# Designing a nanobody against an Enterococcus ParA family protein

Target, a ParA family protein from Enterococcus: MVAKKYVIGNFKGGVGKSTCAQMLGFESAVNEGKRTLIIDLDMQGNTSDVMNLTHMNFTNEEGGGEGEPIVYENTVTDVLINNLPPKEAVYKVINNLYILPADMSFEMYDDWIKGQYNDSLSQFKYMKEKLEPLFDEFDVIYLDVPPSISVYSKSAMYIADWAIVVLQTQVKSMRNAMQYLEYMDFFVKEFDT

Starting nanobody, numbered sequentially rather than by an antibody scheme: QVQLVESGGGLVQAGGSLRLSCAVSGRPLSYFSSGWFRQAPGKEREFVATISSVGDRTLYADSVKGRFTISRDTAKNMVFLQMNSLKIEDTALYYCAVSLTRNTKLFAQGQYVNYWGQGTQVTVSS

Predicted structure:
Amino acid sequence: MVAKKYVIGNFKGGVGKSTCAQMLGFESAVNEGKRTLIIDLDMQGNTSDVMNLTHMNFTNEEGGGEGEPIVYENTVTDVLINNLPPKEAVYKVINNLYILPADMSFEMYDDWIKGQYNDSLSQFKYMKEKLEPLFDEFDVIYLDVPPSISVYSKSAMYIADWAIVVLQTQVKSMRNAMQYLEYMDFFVKEFDT
Amino acid sequence: QVQLVESGGGLVQAGGSLRLSCAVSGRPLSYFSSGWFRQAPGKEREFVATISSVGDRTLYADSVKGRFTISRDTAKNMVFLQMNSLKIEDTALYYCAVSLTRNTKLFAQGQYVNYWGQGTQVTVSS
Repeated sequence: MVAKKYVIGNFKGGVGKSTCAQMLGFESAVNEGKRTLIIDLDMQGNTSDVMNLTHMNFTNEEGGGEGEPIVYENTVTDVLINNLPPKEAVYKVINNLYILPADMSFEMYDDWIKGQYNDSLSQFKYMKEKLEPLFDEFDVIYLDVPPSISVYSKSAMYIADWAIVVLQTQVKSMRNAMQYLEYMDFFVKEFDT
Repeated sequence: QVQLVESGGGLVQAGGSLRLSCAVSGRPLSYFSSGWFRQAPGKEREFVATISSVGDRTLYADSVKGRFTISRDTAKNMVFLQMNSLKIEDTALYYCAVSLTRNTKLFAQGQYVNYWGQGTQVTVSS
């Protein structure tokens, strides 16, 4: 069985993307009982940090103190640039909820992948192929991307089955969401995904 | 575009000290675990020391533990190796290396090193 894959996106930061990723991941894992993976593709690593806080809060035993933090020894950078098997960068957050974390080293991926392949489609296929061993291991995968149109977000759009567009109740946010949907329509037609 | 330039090698008597420096350019040093490998004539290149990209962990080869200290200056984008109580067996070409992994054990394996310096010669005489 292949995981249902979702990209979580918007053109603008600060719209609650990391909070949305946490809430969707928690809902899928806890309330729906699905094996759920969040793949953090944002070099700022905010969702990875939030997942660590979630781990600490939910693994607290006997009252009193916080649980121990996860030590992210391996990140998505290791998987994509250094050919680490992707399962070795997956960490359990809580029952049914897992994270493949990111950090600032992932900034290098843009230049690196463009040095490996001249064309955009090959760049997107590369990320899909490297992450593909995870697709049969989970029921749901959320791809959390930077808030801009980039190789990170485009590769995630290529991989995902569905997109979740994060909105605020402001005129600017509505306009940004419409532009994002227009780009997604172009992307689907351009790359047959 | 990431480049590593070592300096500070030379000739030193056994029991002496040297400090190697590595200037990293092209990207902030905080992106990388950084460290040192060495290769003696006729031998395979071997791990010496590393410091994680976060700076919270170090790892040393058993042969240098207690004698060598790795450090860095992220503001100057430099990595250092302080080598004390030098032995004839420490004679080698010393390479600065960086890796995008924060995992010091993977760094030590050498296959995850993304960028290498040209090397600086350290010669320990009796």

Every structure and every shift in binding came from computation, not from experiment.

## CDR3 and the neighbouring loops

In round 1, the binder variant with T101Y and N103Q had a far weaker predicted bond with the target than the starting design, which remained the reference, meaning the best design so far. In CDR3, T101 had hydrogen-bonded to target D78, while N103 had rested against target E73 and hydrogen-bonded to target N74. The variant could not be placed reliably on the target. Larger side chains may have crowded this patch, but their effects could not be separated.

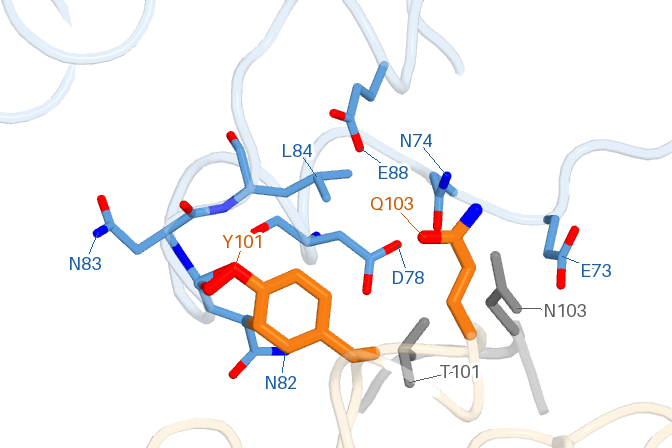
T101Y and N103Q near target E73, N74 and D78, with old side chains gray, new ones orange and target residues blue. These views use one predicted model apiece and draw its polar contacts as dashes; the text counts only contacts that most of the models share.

In round 2, Y31F and L106E rendered the binder far less potent in the prediction, and both were dropped. Y31 in CDR1 had lain against target M104, E107 and M108 and hydrogen-bonded to E107, whereas L106 in CDR3 had only grazed target N74 and L84. No dependable model of the complex emerged. Phenylalanine lacks tyrosine's hydroxyl, and glutamate adds negative charge near an acidic surface, so either could have been responsible.

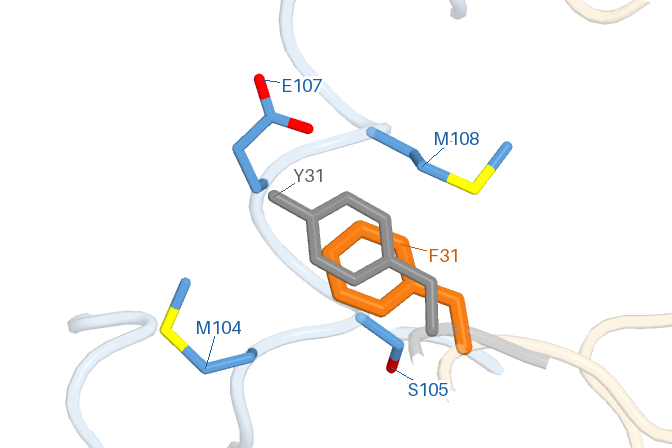
Y31F beside target M104, S105, E107 and M108.

## CDR2 and target E73

R57F, in round 3, probably impaired binding, according to the model, and was not kept. R57 had formed a salt bridge with target E73, while the uncharged phenylalanine found no lasting partner. Elsewhere, binder R27 and F32 gained packing against target E107 and M108, respectively, but CDR3 lost contacts with target D78, D103 and S105.

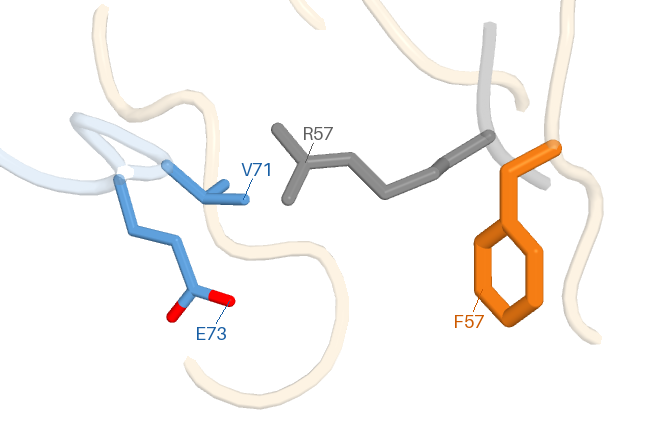
R57F near target V71 and E73.

In round 4, R57A yielded a binder predicted to grip the target less firmly than the reference, so R57 stayed. The variant's placement was uncertain, but alanine cannot form the salt bridge to target E73. Since both a large and a small neutral residue fell short, arginine's charge was the likely asset.

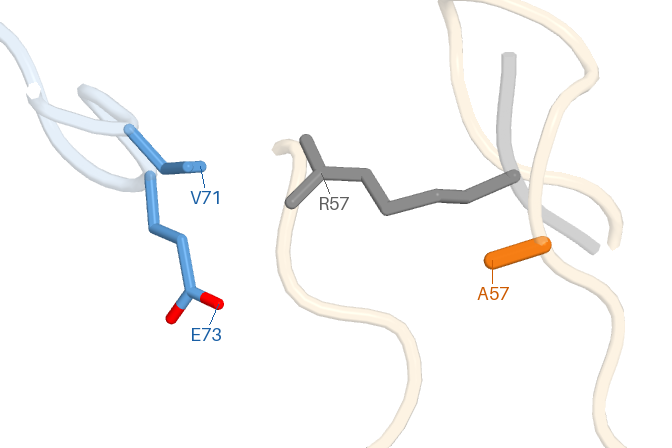
R57A near target V71 and E73.

## CDR3 along the target's E73 loop

In round 5, the R102K and N103S substitutions boosted predicted affinity, and this variant became the reference. K102 preserved arginine's salt bridge to target D103 and its packing against target E73, but exchanged a hydrogen bond to the backbone of target Y72 for a backbone-to-backbone bond with E73. S103 still leaned on E73 but gave up the bond to target N74.

Binder T101 now bonded to N74 instead, and its link to target D78 became a backbone hydrogen bond. Binder F32 gained contact with target M108, while binder L100 lost target S105 and M108. The loop may have settled more comfortably, though neither substitution could be credited alone.

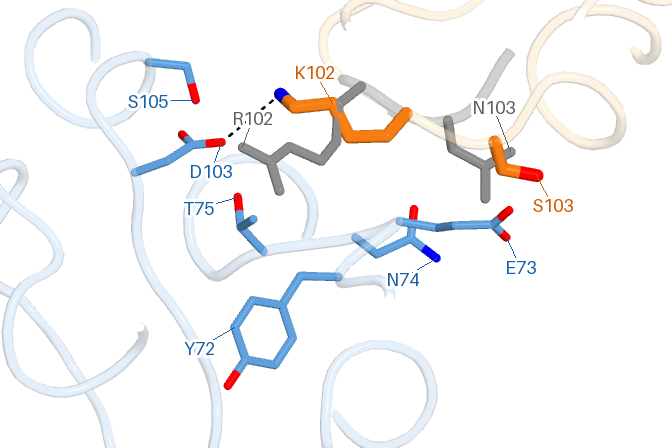
R102K and N103S among target Y72, E73, N74 and D103.

The S103F variant of round 6, set against the new reference, was predicted to be a far weaker binder and was discarded. Serine had sat against target E73, and no convincing arrangement was found with phenylalanine. A bulky, nonpolar ring probably suited this polar loop poorly.

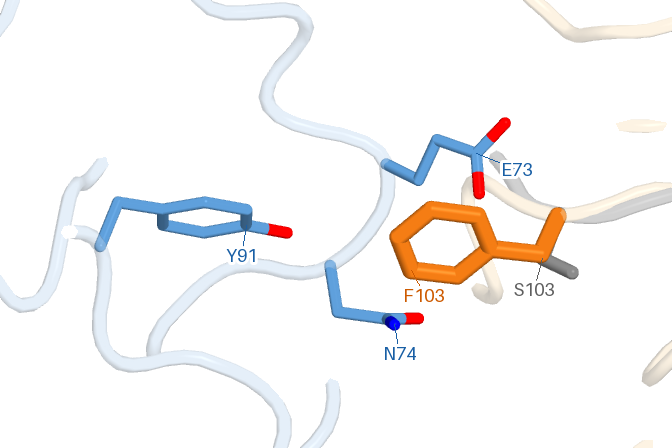
S103F, laid onto the earlier design's pose, near target E73, N74 and Y91.

## The target helices and the adjoining loops

In round 7, the variant with Y31T and Y112N had a far weaker computed bond with the target, and the reference stood. Y31 had covered target M104, S105, E107 and M108 and hydrogen-bonded to E107, while Y112 in CDR3 had lain against target N82 and L84. The new contacts could not be established. Either substitution might have hurt by replacing a broad ring with a short polar group.

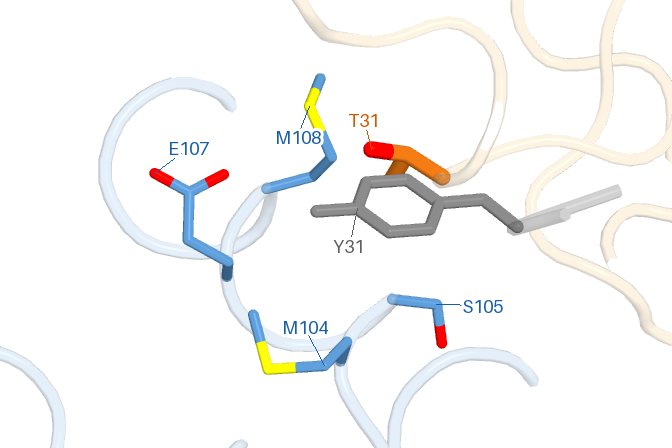
Y31T beside target M104, S105, E107 and M108.

In round 8, L100F and Q111K rendered the binder more potent in the model, and both CDR3 substitutions were carried forward. L100 had reached only target T77 and I81, whereas F100 also reached S105 and M108, spanning the neighbouring helices. Neither Q111 nor K111 held a steady contact, and binder Y112 gained a backbone hydrogen bond to target N82. Fuller packing by the ring was the likelier explanation, although this round did not isolate it.

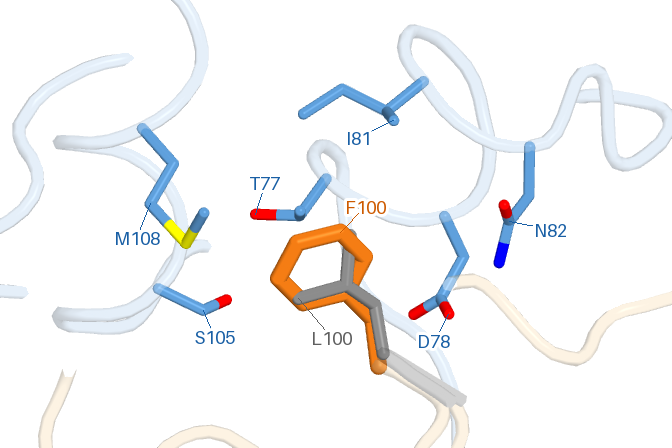
L100F among target T77, I81, S105 and M108.

T101H and K102R, in round 9, were predicted to impair binding severely and were rejected. T101 had hydrogen-bonded to target N74 and D78, and K102 had engaged target E73 and D103. The variant gave no trustworthy binding geometry. Arginine had been accommodated at binder position 102 in the starting design, so suspicion fell on histidine, which, like the earlier tyrosine, may have been too large for position 101.

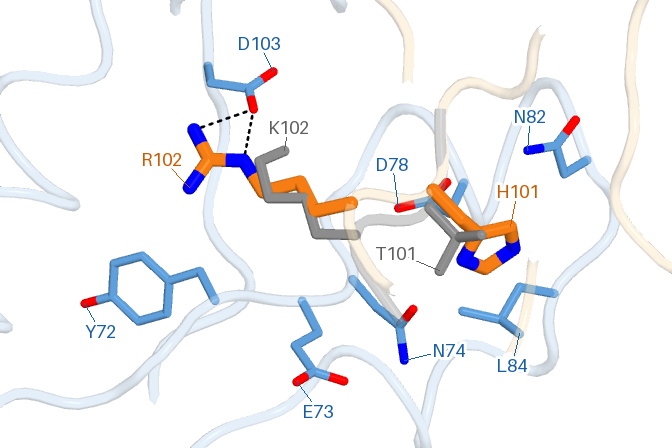
T101H and K102R near target E73, N74, D78 and D103.

In round 10, N114R yielded a binder expected to grip the target more firmly, and it became the reference. N114, in CDR3, had hydrogen-bonded to target N82. Arginine instead lay against both I81 and N82, and binder F100 also gained contact with N82. The longer side chain apparently offered enough packing to outweigh the lost bond, with no salt bridge involved.

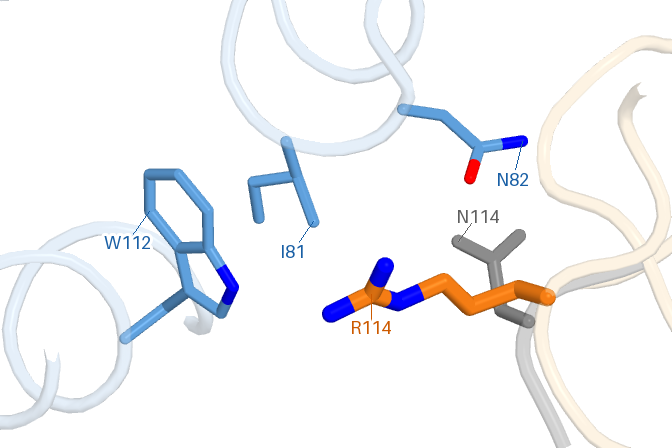
N114R beside target I81, N82 and W112.

## The edges of CDR3

In round 11, the L106M and Y112L substitutions compromised predicted affinity and were left behind. M106, like leucine, only brushed target N74 and L84, now along with E88. L112 retained the backbone hydrogen bond to target N82 and the packing against L84. However, binder F100 and R114 both lost contact with N82, suggesting an indirect cost from one or both substitutions.

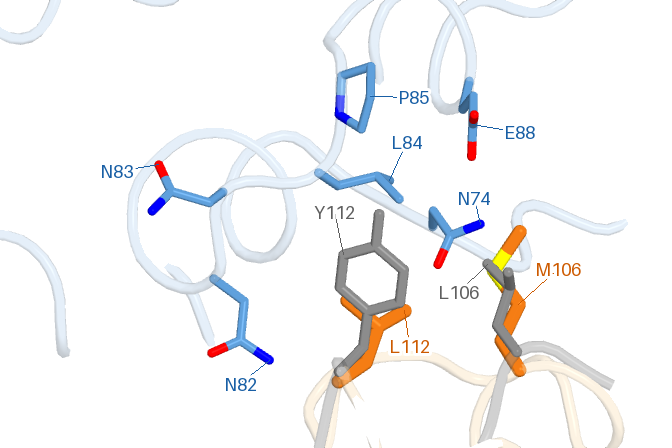
Y112L and L106M near target N74, N82, L84 and E88.

The T104P variant of round 12 was computed to be a roughly equivalent binder, and the reference kept its threonine. Neither residue made sustained contact with the target. The loop seemed to tolerate proline's restricted backbone here without gaining from it.

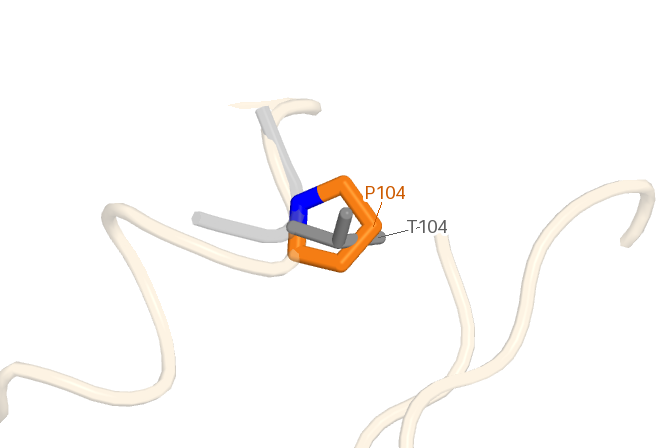
T104P, with no target residue close enough to be drawn.

## CDR1 and the target's E107 helix

In round 13, the Y31W variant's modelled bond with the target was far weaker than the reference's, so tyrosine stayed. Y31 had fitted against target M104, S105, E107 and M108, with a hydrogen bond to E107. W31 instead met target V50 and L53, with the nanobody docked differently. The larger ring probably could not reproduce tyrosine's fit at the original site.

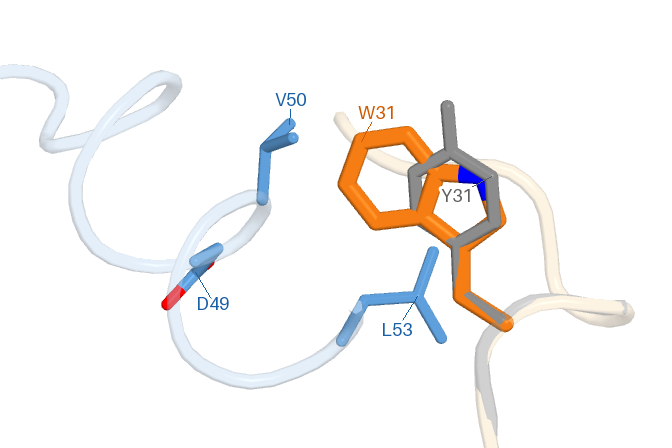
Y31W, with the old binder laid onto the new pose, near target D49, V50 and L53.

In round 14, Y31D and S103P rendered the binder far less potent by prediction, and neither was retained. Y31 had lain along the target's E107 helix and S103 against target E73, but the variant had no well-defined placement. Aspartate removed the ring and may have been repelled by E107, while proline may have distorted CDR3.

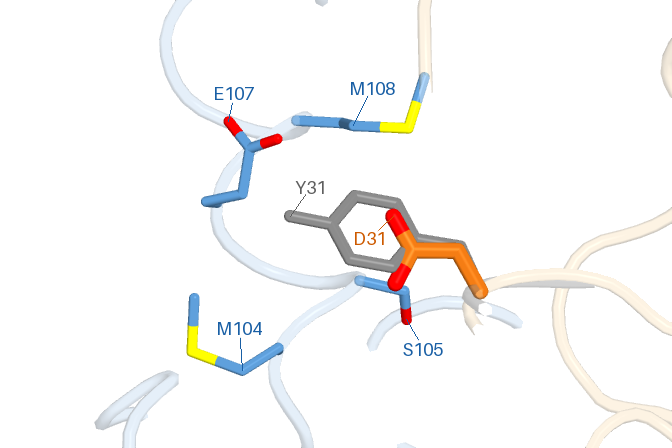
Y31D, laid onto the earlier design's pose, beside target M104, S105, E107 and M108.

R27P and Y112F, in round 15, probably impaired binding greatly, judging by the prediction, and were set aside. R27 in CDR1 had formed salt bridges with target E107 and D111 and rested against E107 and M108. Binder Y112 had contacted target L84 and made a backbone hydrogen bond to N82. No reliable complex was obtained, but phenylalanine could in principle preserve those Y112 interactions, making the loss of arginine the more plausible cause.

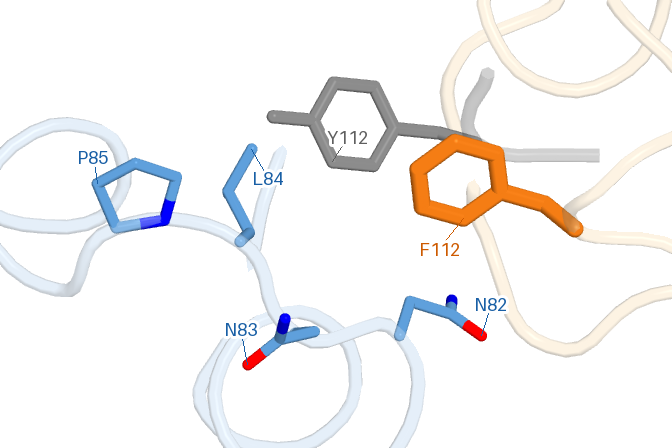
Y112F near target N82, N83, L84 and P85.

## Between target I81 and M108

In round 16, F100L yielded a binder predicted to grip the target far less firmly, so phenylalanine remained. F100 had touched target T77, I81, N82, S105 and M108, while leucine reached only T77 and I81. Because binder K111 stayed in place, this reversal isolated the ring's contribution and supported the reading of round 8.

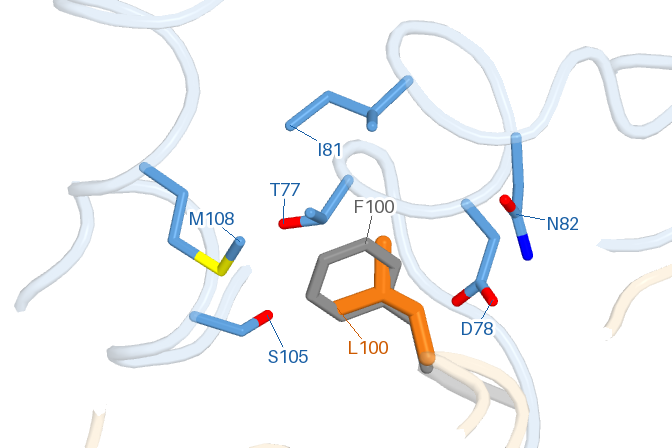
F100L among target T77, I81, N82, S105 and M108.

## The interface as a whole

The best design was the reference from round 10, carrying L100F, R102K, N103S, Q111K and N114R. It was predicted to bind far better than the start, and its interface was modelled with confidence.

Its sequence: QVQLVESGGGLVQAGGSLRLSCAVSGRPLSYFSSGWFRQAPGKEREFVATISSVGDRTLYADSVKGRFTISRDTAKNMVFLQMNSLKIEDTALYYCAVSFTKSTKLFAQGKYVRYWGQGTQVTVSS

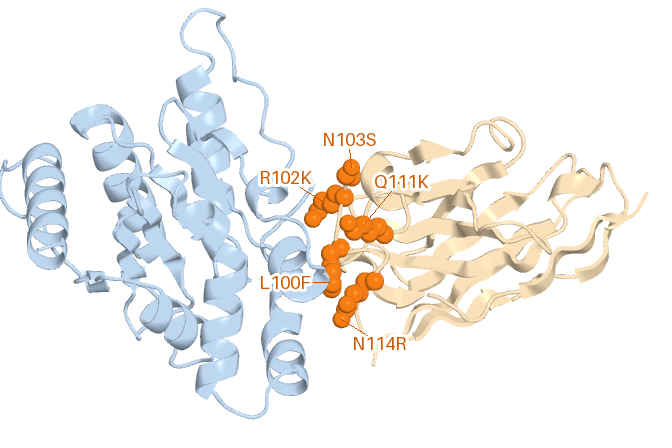
The final complex, with the target pale blue, the binder pale orange and the side chains that differ from the start as orange spheres.

The predictions favored aromatic packing against the target's helices, supported by positive charges facing its acidic residues. On the binder, phenylalanine at 100 bridged the helices bearing target I81 and M108, and tyrosine at 31 combined packing with a hydrogen bond to target E107. Binder F32 and Y115 also met M108, though neither was varied. For charge, binder R27 paired with target E107 and D111, R57 with target E73, and K102 with target D103.

Along the target's E73 loop, the favored binder residues were small and polar, threonine at 101 and serine at 103. Near target I81, N82 and L84 they were larger, tyrosine at 112 and arginine at 114. The predictions argued most directly against shrinking binder F100 to leucine, enlarging Y31 to tryptophan, neutralizing R57 or placing a bulky ring at 103. Paired substitutions also cautioned, less conclusively, against other replacements of Y31, rings at 101 and the loss of R27.